# Fitting a minibinder to a Lactobacillales antitoxin

The target is a ribbon-helix-helix domain protein from Lactobacillales, annotated as the antitoxin of a toxin-antitoxin system. The starting design is a 75-residue minibinder.

Target sequence: MSFKIKGMKELERKLSQLSNSAKSLEGTNEVPLVELFSSVFMRKNTKFTSFEEFADNSSFDFTDLNSIPEKSLDQFVGETTKFSKWEEMLTKASEEWTLKQLGL

Starting binder: NNLTLEEVRSPGPYSQARITFPSPEAFIEAVGYMVREKYGLNDEDFERARRIIAEDLEKVKRRLRRERGGSEENQ

Co-folded model of the target and the binder:
């Protein structure tokens, strides 16, 4: 039995109540990068087991992301992950985090 | 589009992402596309999902309309 048959019914139920869940996430959410880049996300999409390992291997200072040269970060992301650029990686992690908060 | 991302400095060892949904409608639409991508919905399932989201979004629009215009009725 495929997950699609079972998951679609549950998905439809959750979608019918999405406005209730949206209230909890409406507006601005500040999420630490270590939470955003869960171990599940990192193992699935990168050669690392955690964001801490990713950061340690990068030689970048992730306490101040805006100080990191964009091209250098993008190159590291392209070499070590499924993504081409940091923005793509960040966007995907943020989307998966959002769906997790919604139970989707 | 319906989701904005900013990186912010943090007192901890790593930065934070600031995730913003500018309206409930924007949030609903963004989630619709995320769900299509995550579950690989075909056109029929995606259209059904969009219909369900649209019906739920109408509840949000009705609520917002009441909140903005509710005091003009004296009865």
């Amino acid at each position: 039995m495929s997950f699609k048959i079972k998951g679609m019914k549950e998905l439809e139920r959750k979608l019918s109540q999405l406005s209730n869940s949206a209230k909890s996430l409406e507006g601005t959410n500040e999420v630490p990068l270590v939470e955003l880049f869960s171990s599940v996300f990192m193992r699935k999409n990168t050669k690392f087991t955690s964001f801490e390992e990713f950061a340690d291997n990068s030689s970048f200072d992730f306490t101040d992301l805006n100080s990191i040269p964009e091209k250098s970060l993008d190159q590291f992301v392209g070499e070590t992950t499924k993504f081409s650029k940091w923005e793509e990686m960040l966007t995907k992690a943020s989307e998966e985090w959002t769906l997790k908060q919604l139970g989707l | 589009n319906n989701l904005t991302l900013e990186e912010v400095r943090s007192p901890g060892p790593y930065s934070q992402a600031r995730i913003t949904f500018p309206s409930p409608e924007a949030f609903i639409e963004a989630v619709g596309y995320m769900v299509r991508e995550k579950y690989g919905l075909n056109d029929e399932d995606f259209e059904r999902a969009r219909r369900i989201i649209a019906e739920d979004l109408e509840k949000v629009k009705r609520r917002l309309r009441r909140e903005r215009g509710g005091s003009e009725e004296n009865q």

The binder's second strand pairs with the target's strand at Asn29 and Val31, while its first strand lies against target Leu65, Leu90 and Ser94. From the connecting loop, binder Tyr14 reaches target Phe51 and Phe62. The binder's first helix rests on target leucines, including Leu11, Leu18 and Leu102, and its second follows the target from Met8 to Lys23.

Every structure and binding effect described here is computed, not measured. Each mutant is built from, and compared with, the best design so far, called the incumbent.

## 1. I28F

I28F brings a predicted gain. In the binder's first helix, Ile28 has no lasting contact with the target, whereas the larger phenylalanine reaches target Leu18, taking over that contact from binder Phe27. Elsewhere, binder Arg63 picks up a salt bridge to target Glu26. Better coverage of the nonpolar leucine plausibly helps, and this mutant becomes the incumbent.

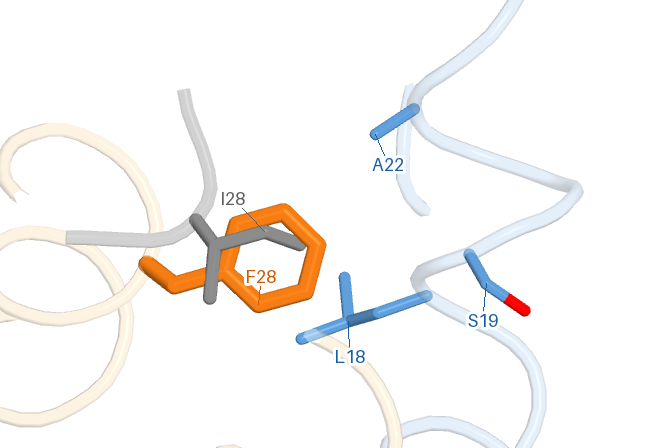
I28F beside target Leu18, Ser19 and Ala22, with the old side chain gray, the new one orange and target residues blue. Here and below, any dashes link polar atoms that lie close in one sampled model; the discussion ignores those that don't recur across predictions.

## 2. I53L

With I53L the ranking hardly moves. Ile53, in the binder's second helix, sits against target Leu15 and Leu18, which leucine only grazes. Binder Asp56 also loses its hydrogen bonds to target Ser19. The contacts do not explain why these losses cost so little, and the incumbent stays.

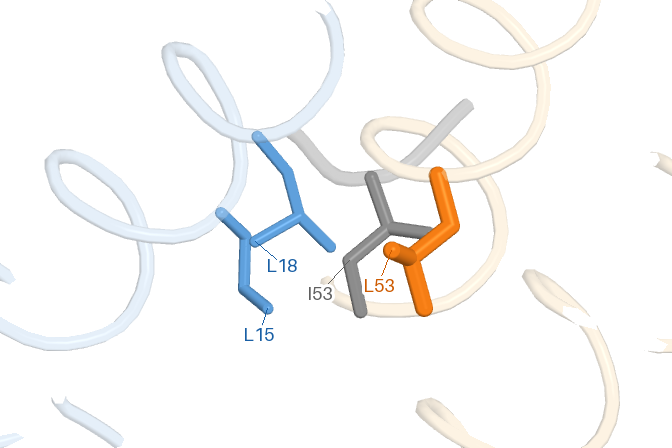
I53L with target Leu15 and Leu18.

## 3. F21Y

F21Y ranks level with the incumbent and is not kept. The binder's loop residue Phe21 touches target Leu25 and Thr98 and makes a backbone hydrogen bond to target Gly27. Tyrosine retains only the threonine contact but adds a hydrogen bond there, which may offset what it gives up.

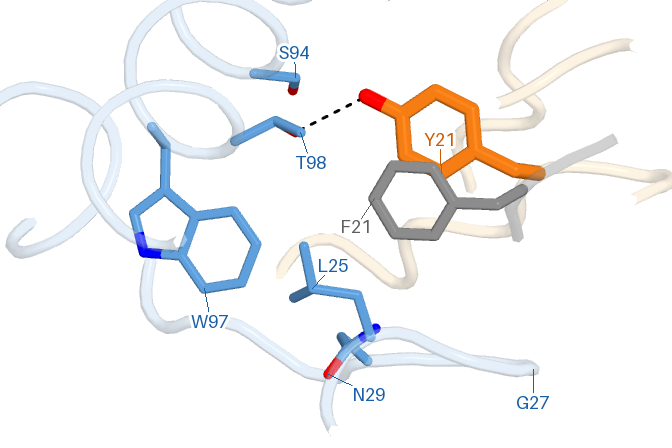
F21Y among target Leu25, Gly27, Trp97 and Thr98.

## 4. E7L, A17R and Y39F

Together, E7L, A17R and Y39F cause a large predicted loss and are discarded. In the binder's first strand, Leu7 lacks the glutamate's hydrogen bond to target Trp86. In its first helix, Phe39 lacks the hydroxyl for bonding to the backbone of target Leu104.

In the binder's second strand, Arg17 forms a salt bridge with target Glu87, yet also lies against target Leu36 and Leu90. Placing a charge among leucines may be costly, but that effect cannot be separated from the missing hydrogen bonds.

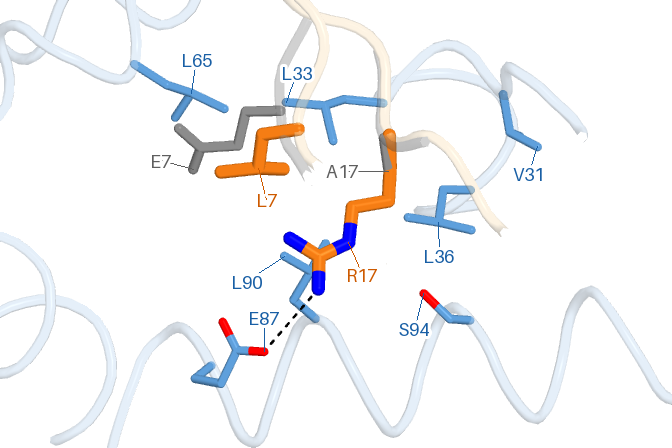
A17R and E7L near target Leu36, Leu65, Glu87 and Leu90.

## 5. R9S, A17Y and M34Y

The combination of R9S, A17Y and M34Y leaves the modelled interaction about as strong as before. Where alanine offers only backbone pairing, binder Tyr17 also reaches target Leu33, Leu36, Leu65 and Leu90 and hydrogen-bonds to target Trp86, a bond that binder Glu7 loses.

In the binder's loop, Ser9 gives up a faint contact with target Asp64, while its helical Tyr34 keeps the methionine's partners. Gains and losses may cancel, and none of these mutations is carried forward.

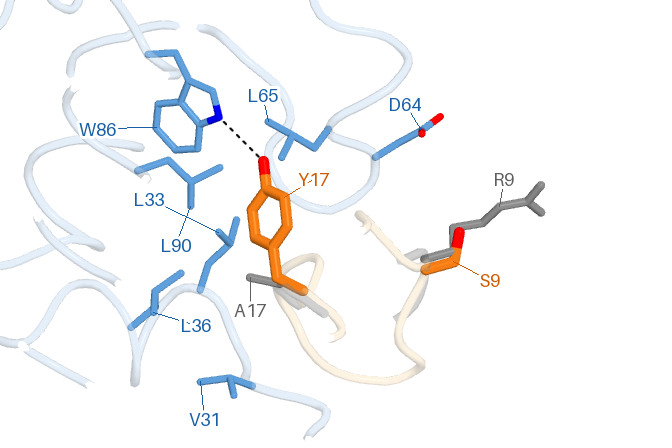
A17Y and R9S with target Leu33, Leu36, Asp64, Trp86 and Leu90.

## 6. A17K, F21N and R48F

The mutant carrying A17K, F21N and R48F ranks far lower and is dropped. It cannot be placed reliably on the target, so its contacts are unknown. Chemistry suggests several liabilities: binder Lys17 would bring a charge near the target's leucines, binder Asn21 removes the ring that meets target Leu25, and binder Phe48 cannot keep the second helix's salt bridge to target Glu12.

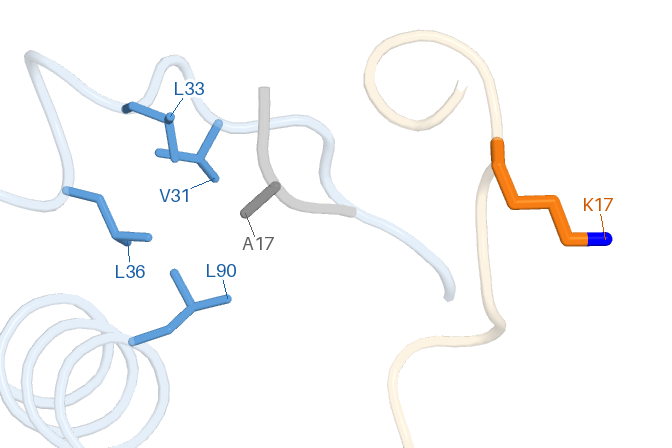
A17K laid onto the earlier design's pose, with target Val31, Leu33, Leu36 and Leu90.

## 7. I19Y

I19Y makes no appreciable difference to the ranking, so isoleucine stays. Either residue in the binder's second strand pairs with the backbone of target Asn29 and touches target Trp97. Tyrosine exchanges packing against target Ser94 for packing against that asparagine, apparently an even trade.

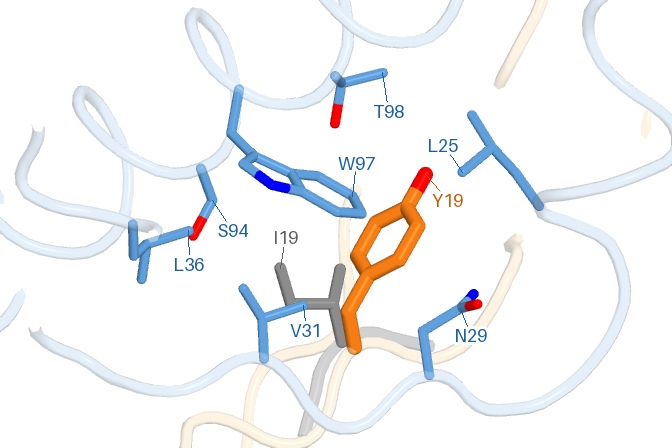
I19Y surrounded by target Asn29, Val31, Ser94 and Trp97.

## 8. I52N

The modelled interaction gets weaker with I52N. From the binder's second helix, Ile52 spans target Glu12, Leu15 and Ser16. Asparagine adds a hydrogen bond to the glutamate but no longer reaches the serine. An amide must shed water to enter an interface, and the new bond probably fails to repay that cost and the lost nonpolar surface. The incumbent stands.

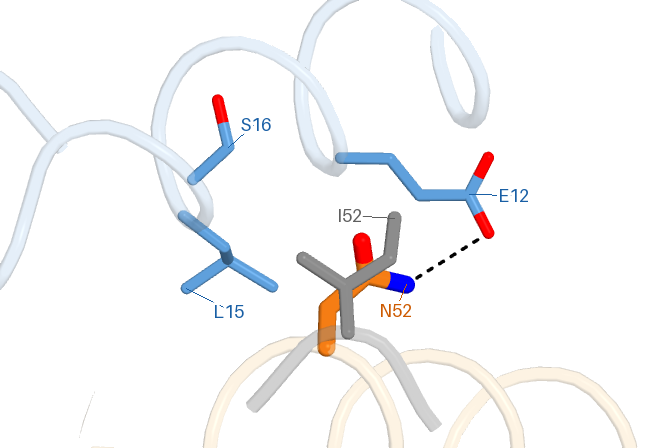
I52N facing target Glu12, Leu15 and Ser16.

## 9. V31A

V31A produces a large predicted loss and is rejected. In the incumbent's first helix, Val31 only brushes target Leu18, Leu102 and Leu104, and alanine brushes just the first. Binder Lys59 and Arg63 also lose contacts, but these changes hardly account for so large an effect. Valine may fill space between the leucines or support the binder's own fold.

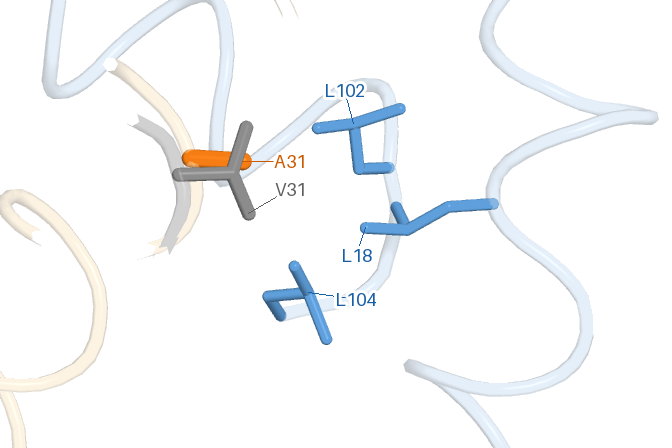
V31A with target Leu18, Leu102 and Leu104.

## 10. D56E

D56E ranks higher and becomes the incumbent. At this position in the binder's second helix, both acids lie against target Ser16, Leu18 and Ser19, hydrogen-bonding to the backbone of the last two and to the side chain of target Ser19. The unchanged contacts leave the result unexplained, though glutamate's extra methylene may allow the same bonds with less strain.

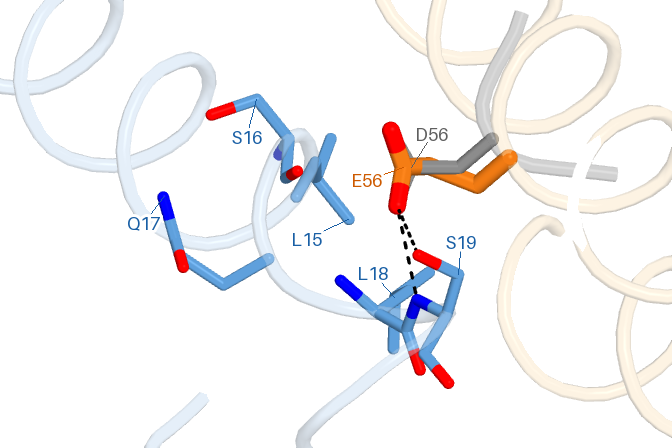
D56E alongside the target stretch from Leu15 to Ser19.

## 11. I53L

On the incumbent that now carries Glu56, I53L is again neutral in the ranking. Leucine replaces the isoleucine's packing on target Leu15 with a glancing touch, and binder Glu56 stops packing against target Leu18. Moving the side-chain branch seems to offer nothing in either background, so the binder keeps Ile53.

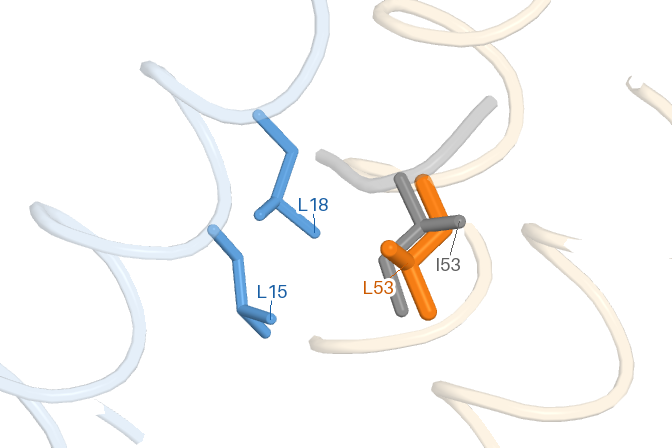
I53L next to target Leu15 and Leu18.

## 12. R63Y

A predicted loss follows from R63Y. Arg63, in the binder's second helix, sits close to the like charge of target Lys23 but also forms a salt bridge with target Glu26. Tyrosine still touches the lysine while removing both the repulsion and the attraction. The salt bridge appears to matter more, and arginine is retained.

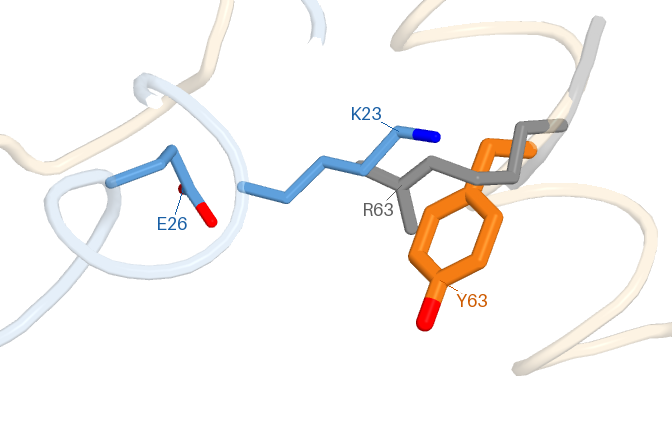
R63Y with target Lys23 and Glu26.

## 13. L3M, E7P and A17I

With L3M, E7P and A17I, the modelled interaction gets stronger, and all three pass into the incumbent. Near the binder's N terminus, Leu3 only skims target Glu95, whereas methionine settles on target Thr91 and Ser94. Binder Pro7 keeps the contact with target Leu65 and adds target Asn66.

Binder Ile17 preserves the strand pairing and extends to target Leu33, Leu36 and Leu90. A beta-branched, nonpolar residue suits both a strand and a leucine patch, although no mutation here can be credited alone.

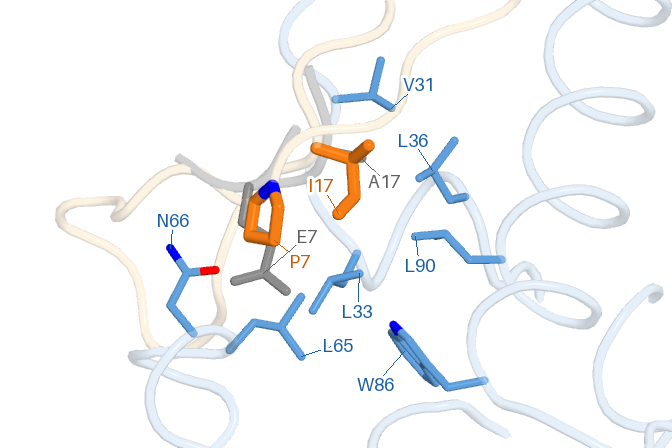
A17I and E7P amid target Leu33, Leu36, Leu65, Asn66 and Leu90.

## 14. P7S, I17H and K59S

Combining P7S, I17H and K59S gives a mutant that ranks lower and is set aside. Binder Ser7 scarcely reaches target Leu65 and Asn66, and the more polar binder His17 loses target Leu33. In the binder's second helix, Ser59 keeps only a trace of the lysine's contact with target Ser19. Packing thins at every mutated site, so any of them could contribute.

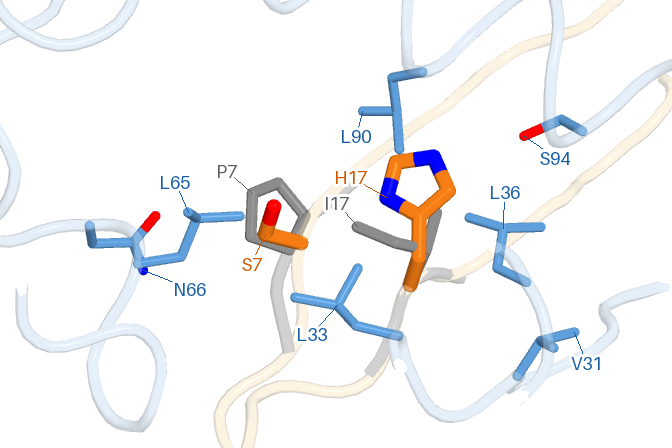
I17H and P7S near target Leu33, Leu36, Leu65, Asn66 and Leu90.

## 15. D45E

D45E yields neither a predicted gain nor a loss, and is not adopted. Early in the binder's second helix, either acid rests on target Met8. Binder Arg48 gains a contact with that methionine, while binder Tyr39 loses its hydrogen bond to target Leu104. The longer acid itself finds no new partner.

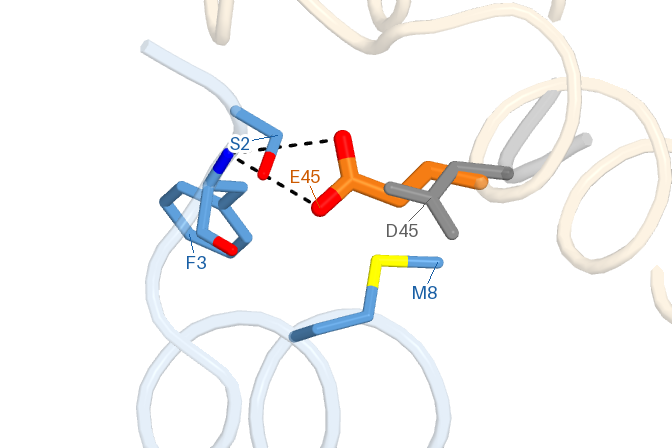
D45E beside target Ser2, Phe3 and Met8.

## 16. L5F

L5F weakens the modelled interaction, so leucine remains. From the binder's first strand, both side chains meet target Leu90, Thr91 and Ser94, and elsewhere binder Phe27 loses target Ala22. The contacts give no clear cause, but a bulky, rigid ring may fit this helical surface less well.

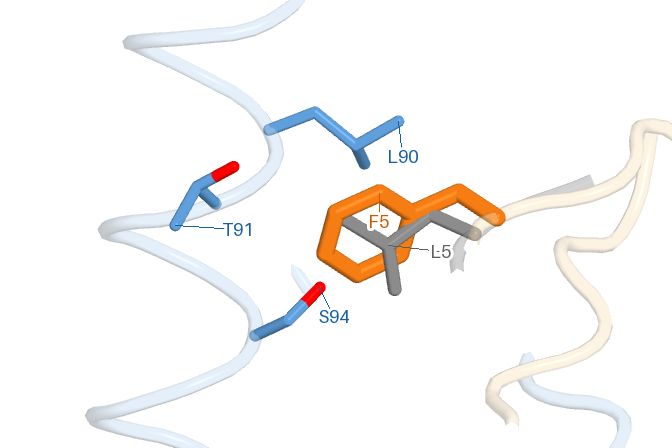
L5F against target Leu90, Thr91 and Ser94.

## 17. D45L

D45L ranks about even with the incumbent, which stays in place. Binder Leu45 touches target Met8 as aspartate does, and binder Arg48 again joins that contact. Since aspartate, glutamate and leucine fare alike, charge seems unimportant here.

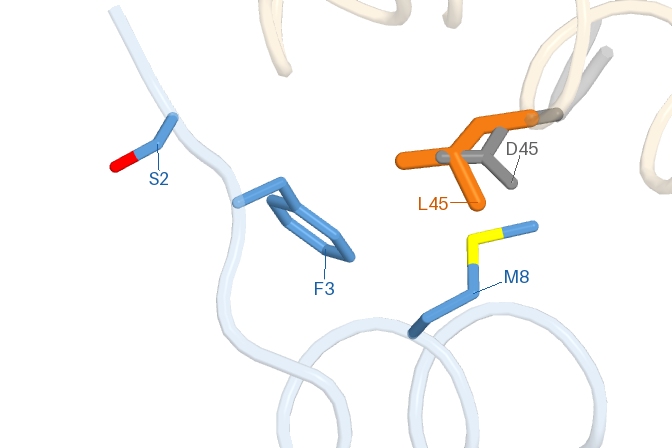
D45L with target Ser2, Phe3 and Met8.

## The best design and what the target wants

The best design is mutant 13, which carries L3M, E7P, A17I, I28F and D56E. It ranks far higher than the start, and its interface is predicted with confidence.

Final binder: NNMTLEPVRSPGPYSQIRITFPSPEAFFEAVGYMVREKYGLNDEDFERARRIIAEELEKVKRRLRRERGGSEENQ

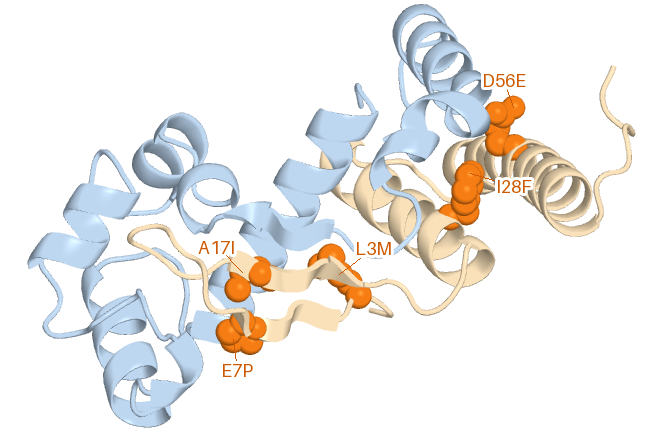
The whole final complex, with the target pale blue, the binder pale orange and the side chains that differ from the start as orange spheres.

The predictions favor a binder that pairs with the target's strand through binder positions 17 and 19 and covers the nonpolar surface around it. Binder Ile17 suits the target's leucine patch in company with binder Met3 and Pro7. Mutants with arginine, lysine or histidine at position 17 all rank lower, though each carries other mutations. The binder's Tyr14 and Ser15 add packing and hydrogen bonds, but their importance is untested.

Along the binder's helices, the predictions favor hydrophobic side chains at Phe28, Val31 and Ile52. They also favor binder Glu56 for hydrogen bonding around target Ser19, and binder Arg63 opposite target Glu26. Binder positions 19, 21, 45 and 53 tolerate the single mutations tried.

The binder changes to avoid, on these predictions, are shrinking Val31, making position 52 polar, enlarging Leu5 to phenylalanine and trading the charge of Arg63 for a tyrosine ring.